Target: Protein-export protein SecB, from Holospora

Target sequence: MQQNFQDPLFSGKTSSSFDGEEAVESGDSVDLDLVFQHIVDCSVECPSPFVLSEQDGKEPETQVSVDVAAEGEGEHFQVVIGIRVEMVKDQKPACIIELKYAGYFLIKNASKDMYPFLLYVNCPNILWPSVRNWIRVVTLECGLPGLQLGSIDFTDILRKKIKDSQQSEA

Starting binder, a nanobody: QVKLEESGGGLVQAGGSLRLSCAASGRDFELYNMGWFRQTPGKERELVAAITFYDGSTHYADSVKGRFTISRDNAKSTVYLQMNSLKPEDTAVYYCAARDGYTGENYWGPGTQVTVSS

In silico complex, binder last:
């Protein structure tokens, strides 16, 4: 007797062909809407910006750490990008900027297996230009050249979360 | 984008055991939900077992629960189905499946025959 196996992992396109087509960027049938966005928390400590601009033959280094958190249920989700920018010269931190930046999203027509990608890749990609610009403006106000952050591959962040989850279960 | 190939099928007596393997080639195995389906002639393909990529949660059809165990090894890009206490009703072609949750696409292996004799 075949029981009704709940299959959120293969639902939606369970009768797909064996063509094996290249993955296309999602979103054609999924509705993903950013309702609003806001700063959750931030800090800026830049006590000695002059040290970073000194012409002493030493090059400053910029260290950037990015993480993503998501929570919600149903169609409503909050996604938060956490970023830390640390400008270091001669192994001493000279400027430290931290930001937690949230977006509130409405997600419709998504199967359960899509949510890790929607929350940890698509949503952060939507927020990233705002985070990038905030960092640029803040570094300018710290008396520094405006820091222009590049693109982030949020799929790499998702891979790291999977690795961390697997270590915790082992 | 991912290519799947099953192995380990064959003929076994009722009450016996088999272990199926599915080797995946291509990138991003760690981002796919993996599963095993089976099909008997004249019936539709049915899900037997699945394992998520995100937290490793497992799911089983009621007819195999307690007898079959799915597992995955991301380092070897391989998913396994341990089949114990086999019954003639388990006779089928078993297919490995991968689901890309980003695109919603499913990928299938060519299948491996499992035959359980009484």
């Amino acid at each position: 007797m075949q029981q009704n196996f709940q299959d959120p992992l293969f639902s939606g396109k369970t009768s797909s062909s064996f063509d094996g087509e290249e993955a296309v960027e999602s979103g054609d049938s999924v509705d993903l809407d950013l309702v609003f966005q806001h700063i959750v928390d931030c800090s800026v400590e830049c006590p000695s910006p002059f040290v970073l601009s000194e012409q002493d033959g030493k090059e400053p280094e910029t260290q950037v750490s990015v993480d993503v958190a998501a929570e919600g249920e149903g169609e409503h989700f909050q996604v938060v990008i956490g970023i830390r920018v640390e400008m270091v010269k001669d192994q001493k931190p000279a400027c430290i900027i931290e930001l937690k930046y949230a977006g509130y999203f409405l997600i419709k027509n998504a199967s359960k297996d899509m949510y890790p990608f929607l929350l940890y890749v698509n949503c952060p990609n939507i927020l990233w230009p705002s985070v990038r610009n905030w960092i640029r403006v803040v570094t300018l106000e710290c008396g520094l050249p405006g820091l222009q952050l590049g693109s982030i591959d949020f799929t790499d962040i998702l891979r790291k979360k999977i690795k961390d989850s697997q270590q915790s279960e082992a | 984008q991912v290519k799947l190939e099953e192995s380990g099928g064959g003929l076994v007596q009722a009450g016996g055991s088999l272990r199926l393997s599915c080797a995946a080639s291509g990138r991003d195995f760690e981002l796919y939900n993996m599963g095993w389906f089976r099909q008997t002639p004249g019936k539709e393909r049915e899900l037997v077992a699945a394992i998520t990529f995100y937290d490793g949660s497992t799911h089983y059809a009621d007819s195999v629960k307690g007898r079959f165990t799915i597992s995955r090894d991301n380092a070897k890009s391989t998913v396994y189905l341990q089949m114990n206490s086999l019954k003639p009703e388990d006779t089928a072609v078993y297919y490995c499946a991968a689901r890309d949750g980003y695109t919603g696409e499913n990928y299938w292996g060519p299948g491996t025959q499992v035959t359980v004799s009484s």

Every structure, gain, loss and tie described here is a computational estimate, not a laboratory measurement.

### Mutant 1: Y102I

This mutant replaced Tyr102, in the binder's CDR3, with isoleucine (numbering simply counts along each chain as shown). Its complex with the target was predicted to be looser than the starting design's. Tyr102 had packed against the target's Phe117 and Asn122, whereas the model gave no dependable placement for Ile102. A likely reason is that isoleucine, being pure hydrocarbon, suited polar Asn122 less well. The starting design remained the incumbent.

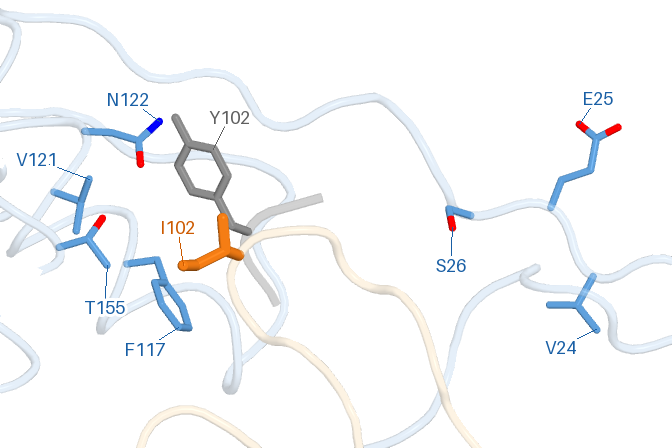
Close-up of Y102I, with the old side chain in gray, the new one in orange and target residues, including Phe117 and Asn122, in blue. Dashes in these pictures mark polar contacts in a single prediction; a bond that most other predictions lack is treated as absent in the text.

### Mutant 2: Y54Q

Here Tyr54, in CDR2, became glutamine. Logged against the incumbent: predicted worse. The tyrosine had lain against the target's Pro116, Tyr120 and Leu158, a largely apolar patch. Contacts for Gln54 could not be read with confidence, but a polar chain without a ring probably suited that patch poorly. The starting design stayed in place.

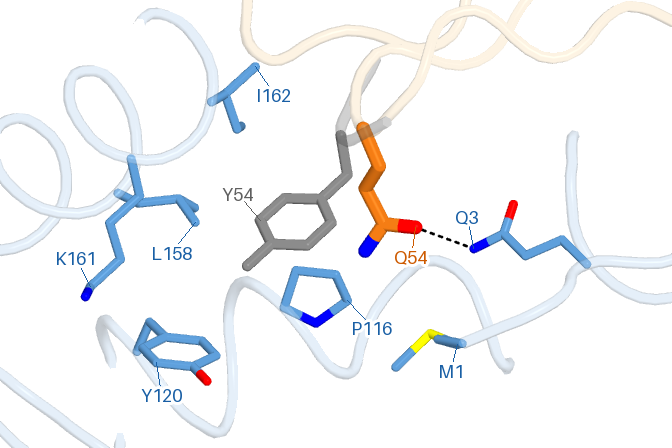
Close-up of Y54Q beside the target's Pro116, Tyr120 and Leu158.

### Mutant 3: L31D/Y107F

Two mutations came together: Leu31 in CDR1 to aspartate, and Tyr107 in CDR3 to phenylalanine. The pair was annotated as affinity-reducing, by prediction. Leu31 had packed on the target's Phe117, Leu158 and Arg159; Tyr107 had made no lasting contact. Neither new side chain was placed reliably. Putting a charge against Phe117 and Leu158 may have been costly even with Arg159 nearby, though the two mutations were not separated. The incumbent was unchanged.

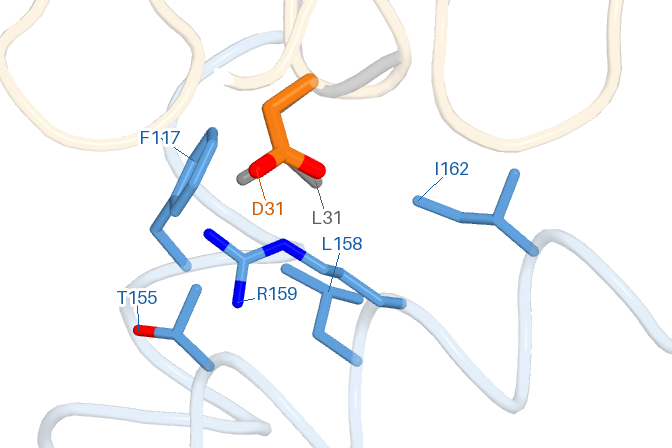
Close-up of L31D, laid onto the earlier design's pose, near the target's Phe117, Leu158 and Arg159.

### Mutant 4: Y54H

Position 54 in CDR2 was changed again, this time from tyrosine to histidine. Carrying Y54H, the binder was probably weaker than the incumbent, according to the prediction. Tyr54's packing on the target's Pro116, Tyr120 and Leu158 was again the contact at stake, and His54 had no trustworthy pose to compare with it. Histidine keeps a ring, but a smaller and more polar one, which may explain the loss. The starting design was kept.

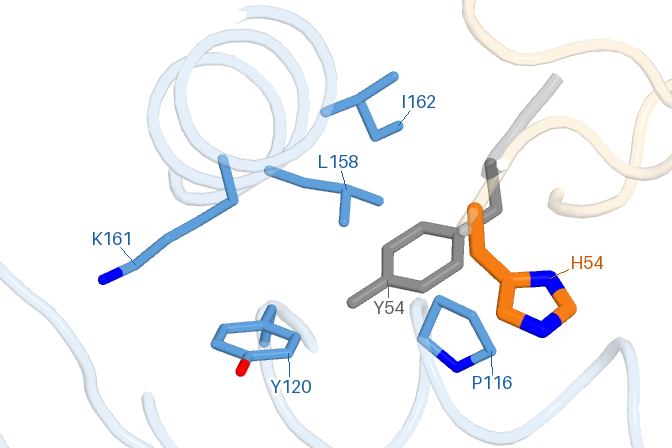
Close-up of Y54H beside the target's Pro116, Tyr120 and Leu158.

### Mutant 5: G35S/F53V

This mutant joined G35S, in CDR1, with F53V, in CDR2. With both made, the binder was expected to bind the target worse than the incumbent. Gly35 had only grazed the target's Phe10, while Phe53 had packed on Pro116, Phe117 and Ile162. The modelled positions of Ser35 and Val53 were both uncertain. Valine's smaller, non-aromatic side chain probably filled that apolar site less well, but the serine's share is unknown. The starting design carried on.

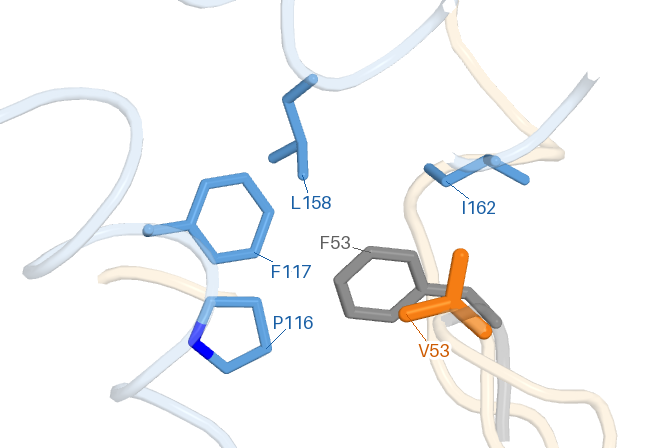
Close-up of F53V, laid onto the earlier design's pose, near the target's Pro116, Phe117 and Ile162.

### Mutant 6: G104Q

Gly104, in CDR3, was replaced by glutamine. Binding to the target was predicted to be improved over the incumbent. The glycine had made no steady contact; Gln104 hydrogen-bonded to the target's Ser111 and Asp113 and packed on Met114. The pose shifted, and Ala50 lost its packing on Phe10 and Arg99 its packing on Asp113. The likely gain came from a polar side chain where there had been none. G104Q was carried forward in the new incumbent.

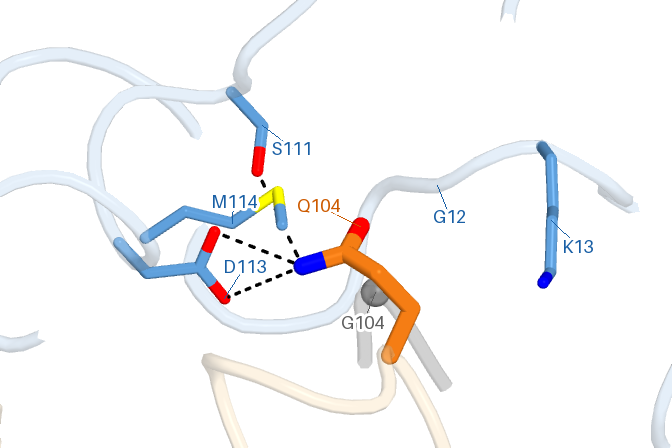
Close-up of G104Q near the target's Ser111, Asp113 and Met114.

### Mutant 7: L31E/Y54W

On the G104Q background, Leu31 became glutamate and Tyr54 tryptophan. The complex was predicted to be looser than the incumbent's. Glu31 gave up packing on the target's Phe117 and Leu158 for a salt bridge with Arg159, while the binder's Asp28 and Glu30 lost theirs to that same arginine. Trp54 kept Pro116 and Ile162, touched Asp113 and made a backbone hydrogen bond to Gln166, but lost Tyr120 and Leu158. The new charge probably duplicated existing ones, although the pose also moved and the mutations were not separated. The incumbent held.

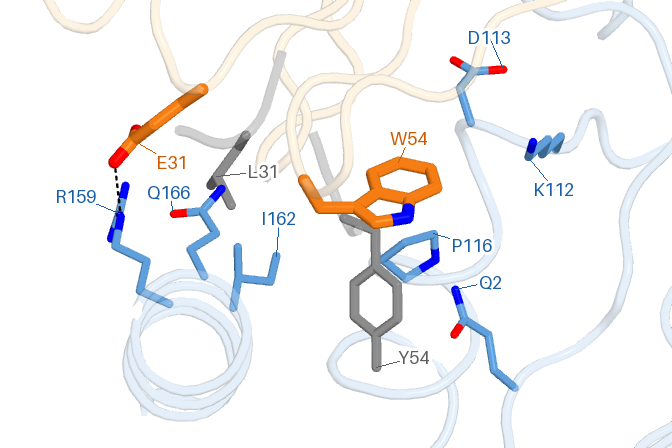
Close-up of L31E/Y54W near the target's Asp113, Pro116, Arg159, Ile162 and Gln166.

### Mutant 8: D55L

Asp55, at the CDR2 tip, was changed to leucine. Logged against the incumbent: predicted worse. Asp55 had merely brushed the target's Ser165 and Glu169, and Leu55 made no steady contact. The changes lay elsewhere, in a shifted pose: Tyr54 gained a hydrogen bond to Tyr120, but Ala97 lost its packing on Phe10, and Arg99 lost hydrogen bonds to the backbone of Leu9 and Ser11. Those losses may account for the result, but why leucine caused them is unclear. The incumbent stayed.

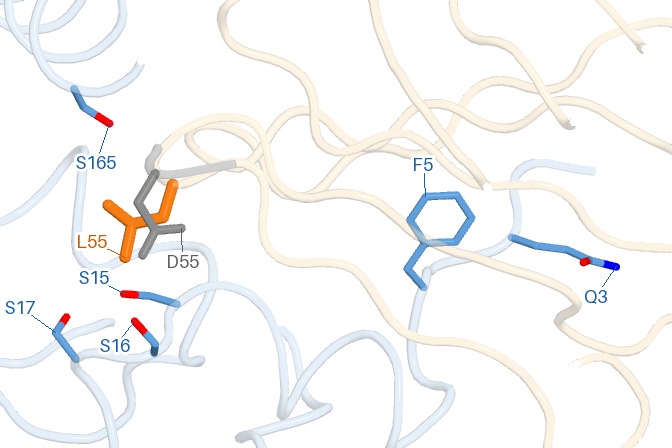
Close-up of D55L with nearby target residues, including Phe5, Ser16 and Ser165.

### Mutant 9: D28E/Y102S

This mutant combined D28E, in CDR1, with Y102S, in CDR3. The predicted annotation was affinity-neutral, about level with the incumbent. Glu28 preserved the salt bridge with the target's Arg159, as expected from its matching charge. Ser102 still packed on Phe117 but lost the tyrosine's hydrogen bond to Asn122, and Gln104 lost its bond to Asp113. The contacts do not explain why those losses cost so little, and an offsetting effect between the mutations cannot be excluded. Neither was carried forward.

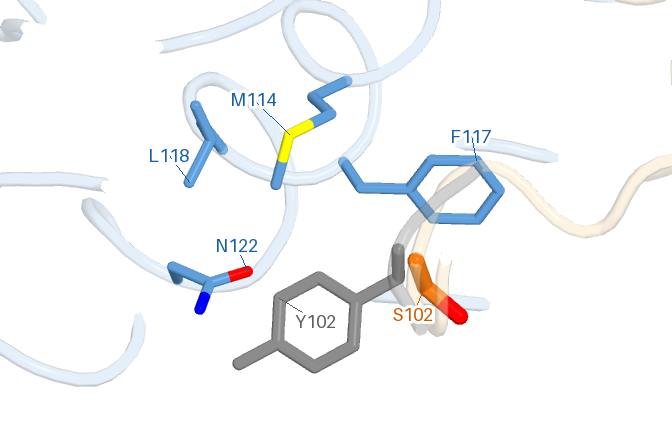
Close-up of Y102S near the target's Phe117 and Asn122.

### Mutant 10: Y102V

Tyr102 in CDR3 was next changed to valine alone. Carrying Y102V, the binder was probably far weaker than the incumbent, by prediction. The tyrosine had packed on the target's Phe117 and hydrogen-bonded to Asn122; Val102 could not be placed with any assurance. Valine has no polar group to offer Asn122, a plausible part of the large loss. Tyr102 was retained.

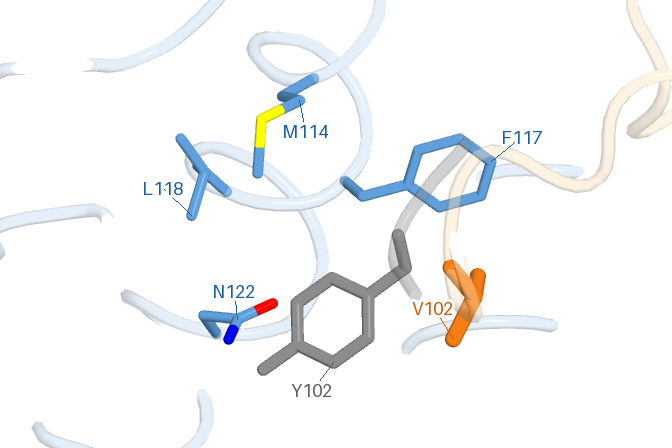
Close-up of Y102V near the target's Phe117 and Asn122.

### Mutant 11: Y102L/Q104G

Two CDR3 positions changed together: Tyr102 to leucine, and Gln104 back to glycine. With both made, the binder was expected to bind the target much worse than the incumbent. At stake were Tyr102's contacts with Phe117 and Asn122, and Gln104's with Ser111, Asp113 and Met114. Neither replacement had a clear modelled position. Both removed polar groups facing polar target residues, a likely handicap, but their shares cannot be divided. The incumbent stood.

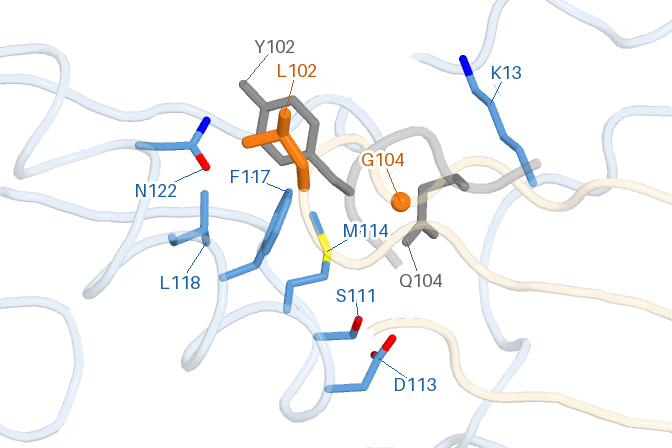
Close-up of Y102L/Q104G near the target's Ser111, Asp113, Met114, Phe117 and Asn122.

### Mutant 12: S57Q

Ser57, in CDR2, was replaced by glutamine. Binding was predicted to be preserved, at about the incumbent's level. Ser57 had no steady contact with the target, and Gln57 made only a glancing one with Lys112. With so little gained or lost, a neutral result is unsurprising. The serine was kept.

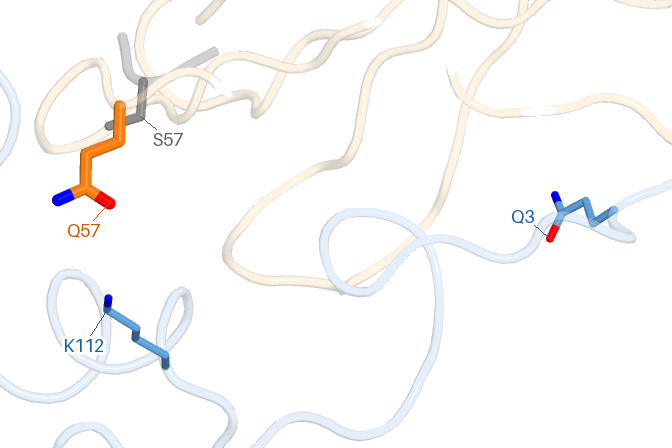
Close-up of S57Q near the target's Gln3 and Lys112.

### Mutant 13: L31T

Leu31 in CDR1 was changed to threonine. The complex was predicted to be much looser than the incumbent's. Leu31 had packed on the target's Phe117 and Leu158, and no firm placement emerged for Thr31. Threonine is smaller and more polar, so it probably covered those apolar residues less well. Leu31 stayed in the incumbent.

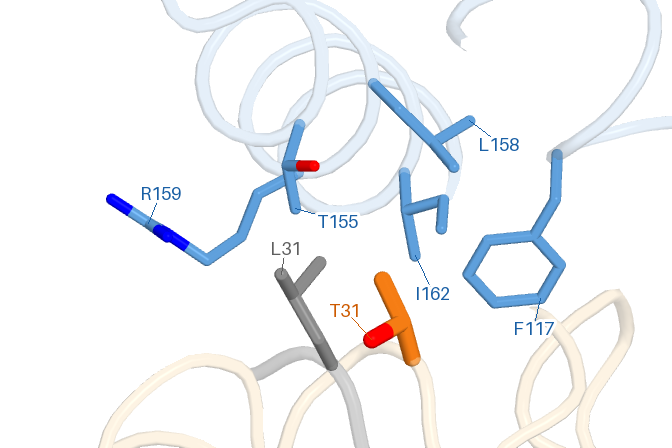
Close-up of L31T near the target's Phe117 and Leu158.

### Mutant 14: Y54N/Q104N

Asparagine replaced both Tyr54, in CDR2, and Gln104, in CDR3. Logged against the incumbent: predicted far worse. Tyr54 had packed on the target's Pro116, Tyr120, Leu158 and Ile162, while Gln104 had bonded to Ser111 and Asp113 and rested on Met114. Both asparagines were modelled without certainty. A small polar chain was probably a poor match for the patch under position 54; the part played by Q104N is unresolved. The incumbent was unchanged.

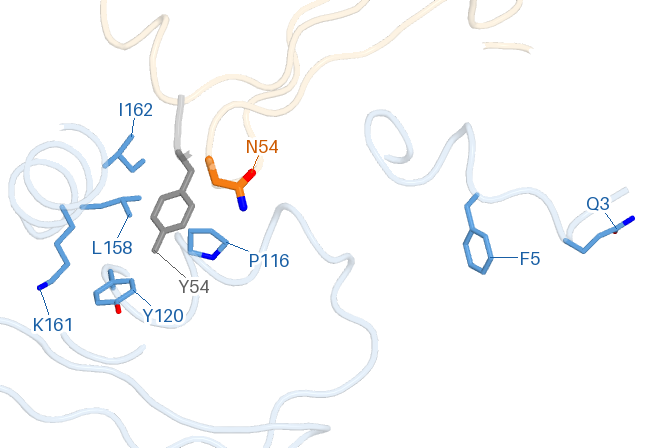
Close-up of Y54N near the target's Pro116, Tyr120, Leu158 and Ile162.

### Mutant 15: L31F/Y54F

Phenylalanine replaced both Leu31, in CDR1, and Tyr54, in CDR2. The pair was annotated as affinity-enhancing, by prediction. Phe31 kept the target's Phe117 and Leu158 and added Arg159 and Ile162. Phe54 kept all of Tyr54's partners and added Lys161 and Ser165. Elsewhere, Asn33 gained a hydrogen bond to Asp113, and Leu47 packed on Asp7. Large apolar rings probably suited this greasy surface, though neither mutation can be credited alone. Both were carried forward.

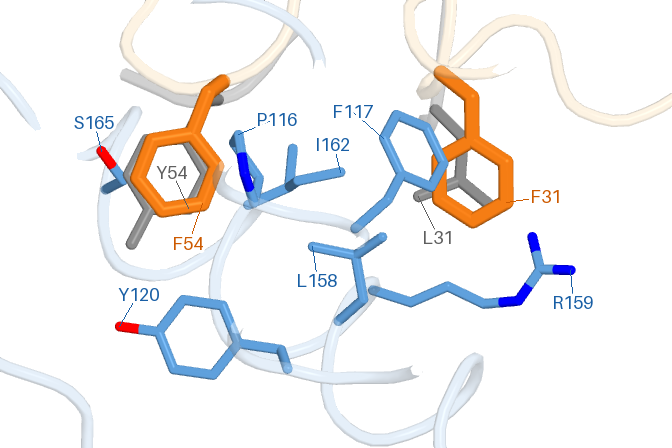
Close-up of L31F/Y54F near the target's Pro116, Phe117, Tyr120, Leu158 and Ile162.

### Mutant 16: T52N

Thr52, in CDR2, became asparagine. Carrying T52N, the binder was probably stronger than the incumbent, by prediction. Asn52 kept the threonine's packing on the target's Leu9 and added a hydrogen bond to Asp113. Asn33 also gained contacts with Leu9 and Phe10, while His59, Arg99 and Asn106 each lost one with that loop. The amide's ability to pair with an acid likely helped. T52N joined the incumbent.

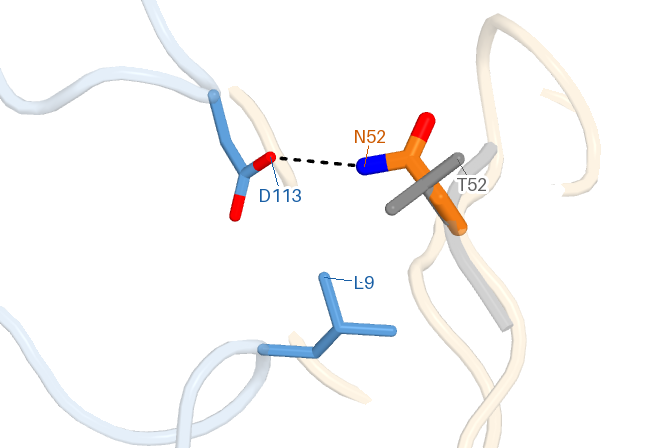
Close-up of T52N near the target's Leu9 and Asp113.

### Mutant 17: F31M/N33H

Two CDR1 residues changed: Phe31 to methionine and Asn33 to histidine. With both made, the binder was expected to bind the target far worse than the incumbent. Met31 still packed on Phe117, Leu158 and Arg159, and reached Thr155, but lost Ile162. His33 touched Leu9 and Asp113 without Asn33's hydrogen bonds. The pose shifted and Asn52 lost both its contacts, outweighing Arg99's new salt bridge with Asp113. Losing Asn33's polar pairing was probably harmful, but the mutations were not separated. The incumbent remained.

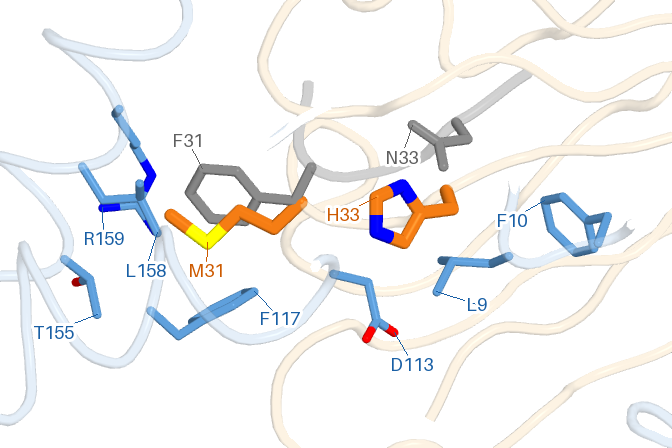
Close-up of F31M/N33H near the target's Leu9, Phe10, Asp113, Phe117 and Leu158.

### Mutant 18: E30D

Glu30, in CDR1, was shortened to aspartate. Binding to the target was predicted to be preserved, about equal to the incumbent's. Asp30 kept the salt bridge with Arg159 but lost the glutamate's packing on it. The retained charge probably mattered more than the length. Glu30 was kept.

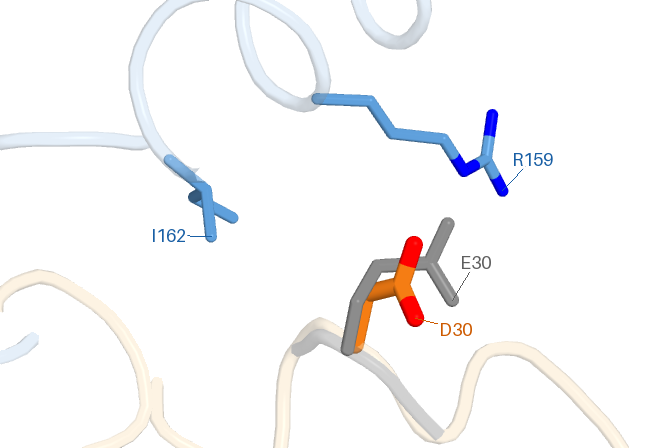
Close-up of E30D near the target's Arg159 and Ile162.

### The best design

The overall best was the T52N mutant, carrying L31F, T52N, Y54F and G104Q. It was predicted to bind far better than the starting design, with a confidently modelled interface.

Final sequence: QVKLEESGGGLVQAGGSLRLSCAASGRDFEFYNMGWFRQTPGKERELVAAINFFDGSTHYADSVKGRFTISRDNAKSTVYLQMNSLKPEDTAVYYCAARDGYTQENYWGPGTQVTVSS

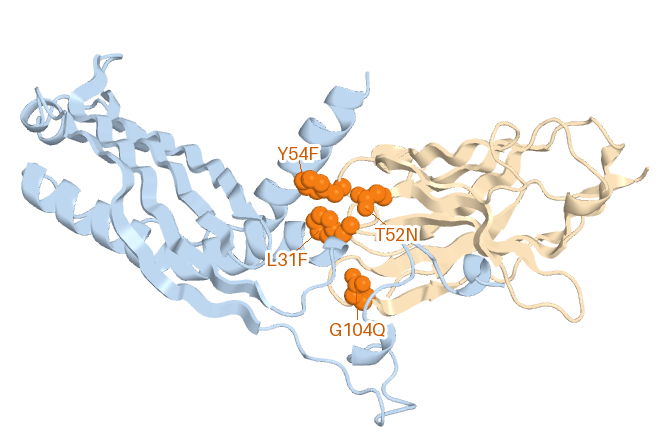
The whole final complex, with the target in pale blue, the binder in pale orange and the side chains that differ from the start as orange spheres.

### What this target wants from a binder

The predictions favor large apolar side chains at positions 31, 53 and 54, over the target's Pro116, Phe117, Leu158 and Ile162. Phenylalanine did best at 31 and 54, though only as a pair. Acids and threonine fared poorly at 31, as did glutamine, histidine and asparagine at 54. Tryptophan at 54 and methionine at 31 also lost, but alongside other mutations.

Around Asp113 and Ser111, they favor neutral hydrogen-bonding side chains: asparagine at 52, glutamine at 104 and, less certainly, asparagine at 33. Acids at 28 and 30 suit Arg159, and either length seems acceptable; a further acid at 31 is best avoided.

Tyrosine remains the safest choice at 102. Isoleucine and valine lost there, as did leucine in a pair, yet serine held level alongside D28E, so the ring is not proven essential. Asp55 is worth keeping although its contacts do not say why, while position 57 appears tolerant.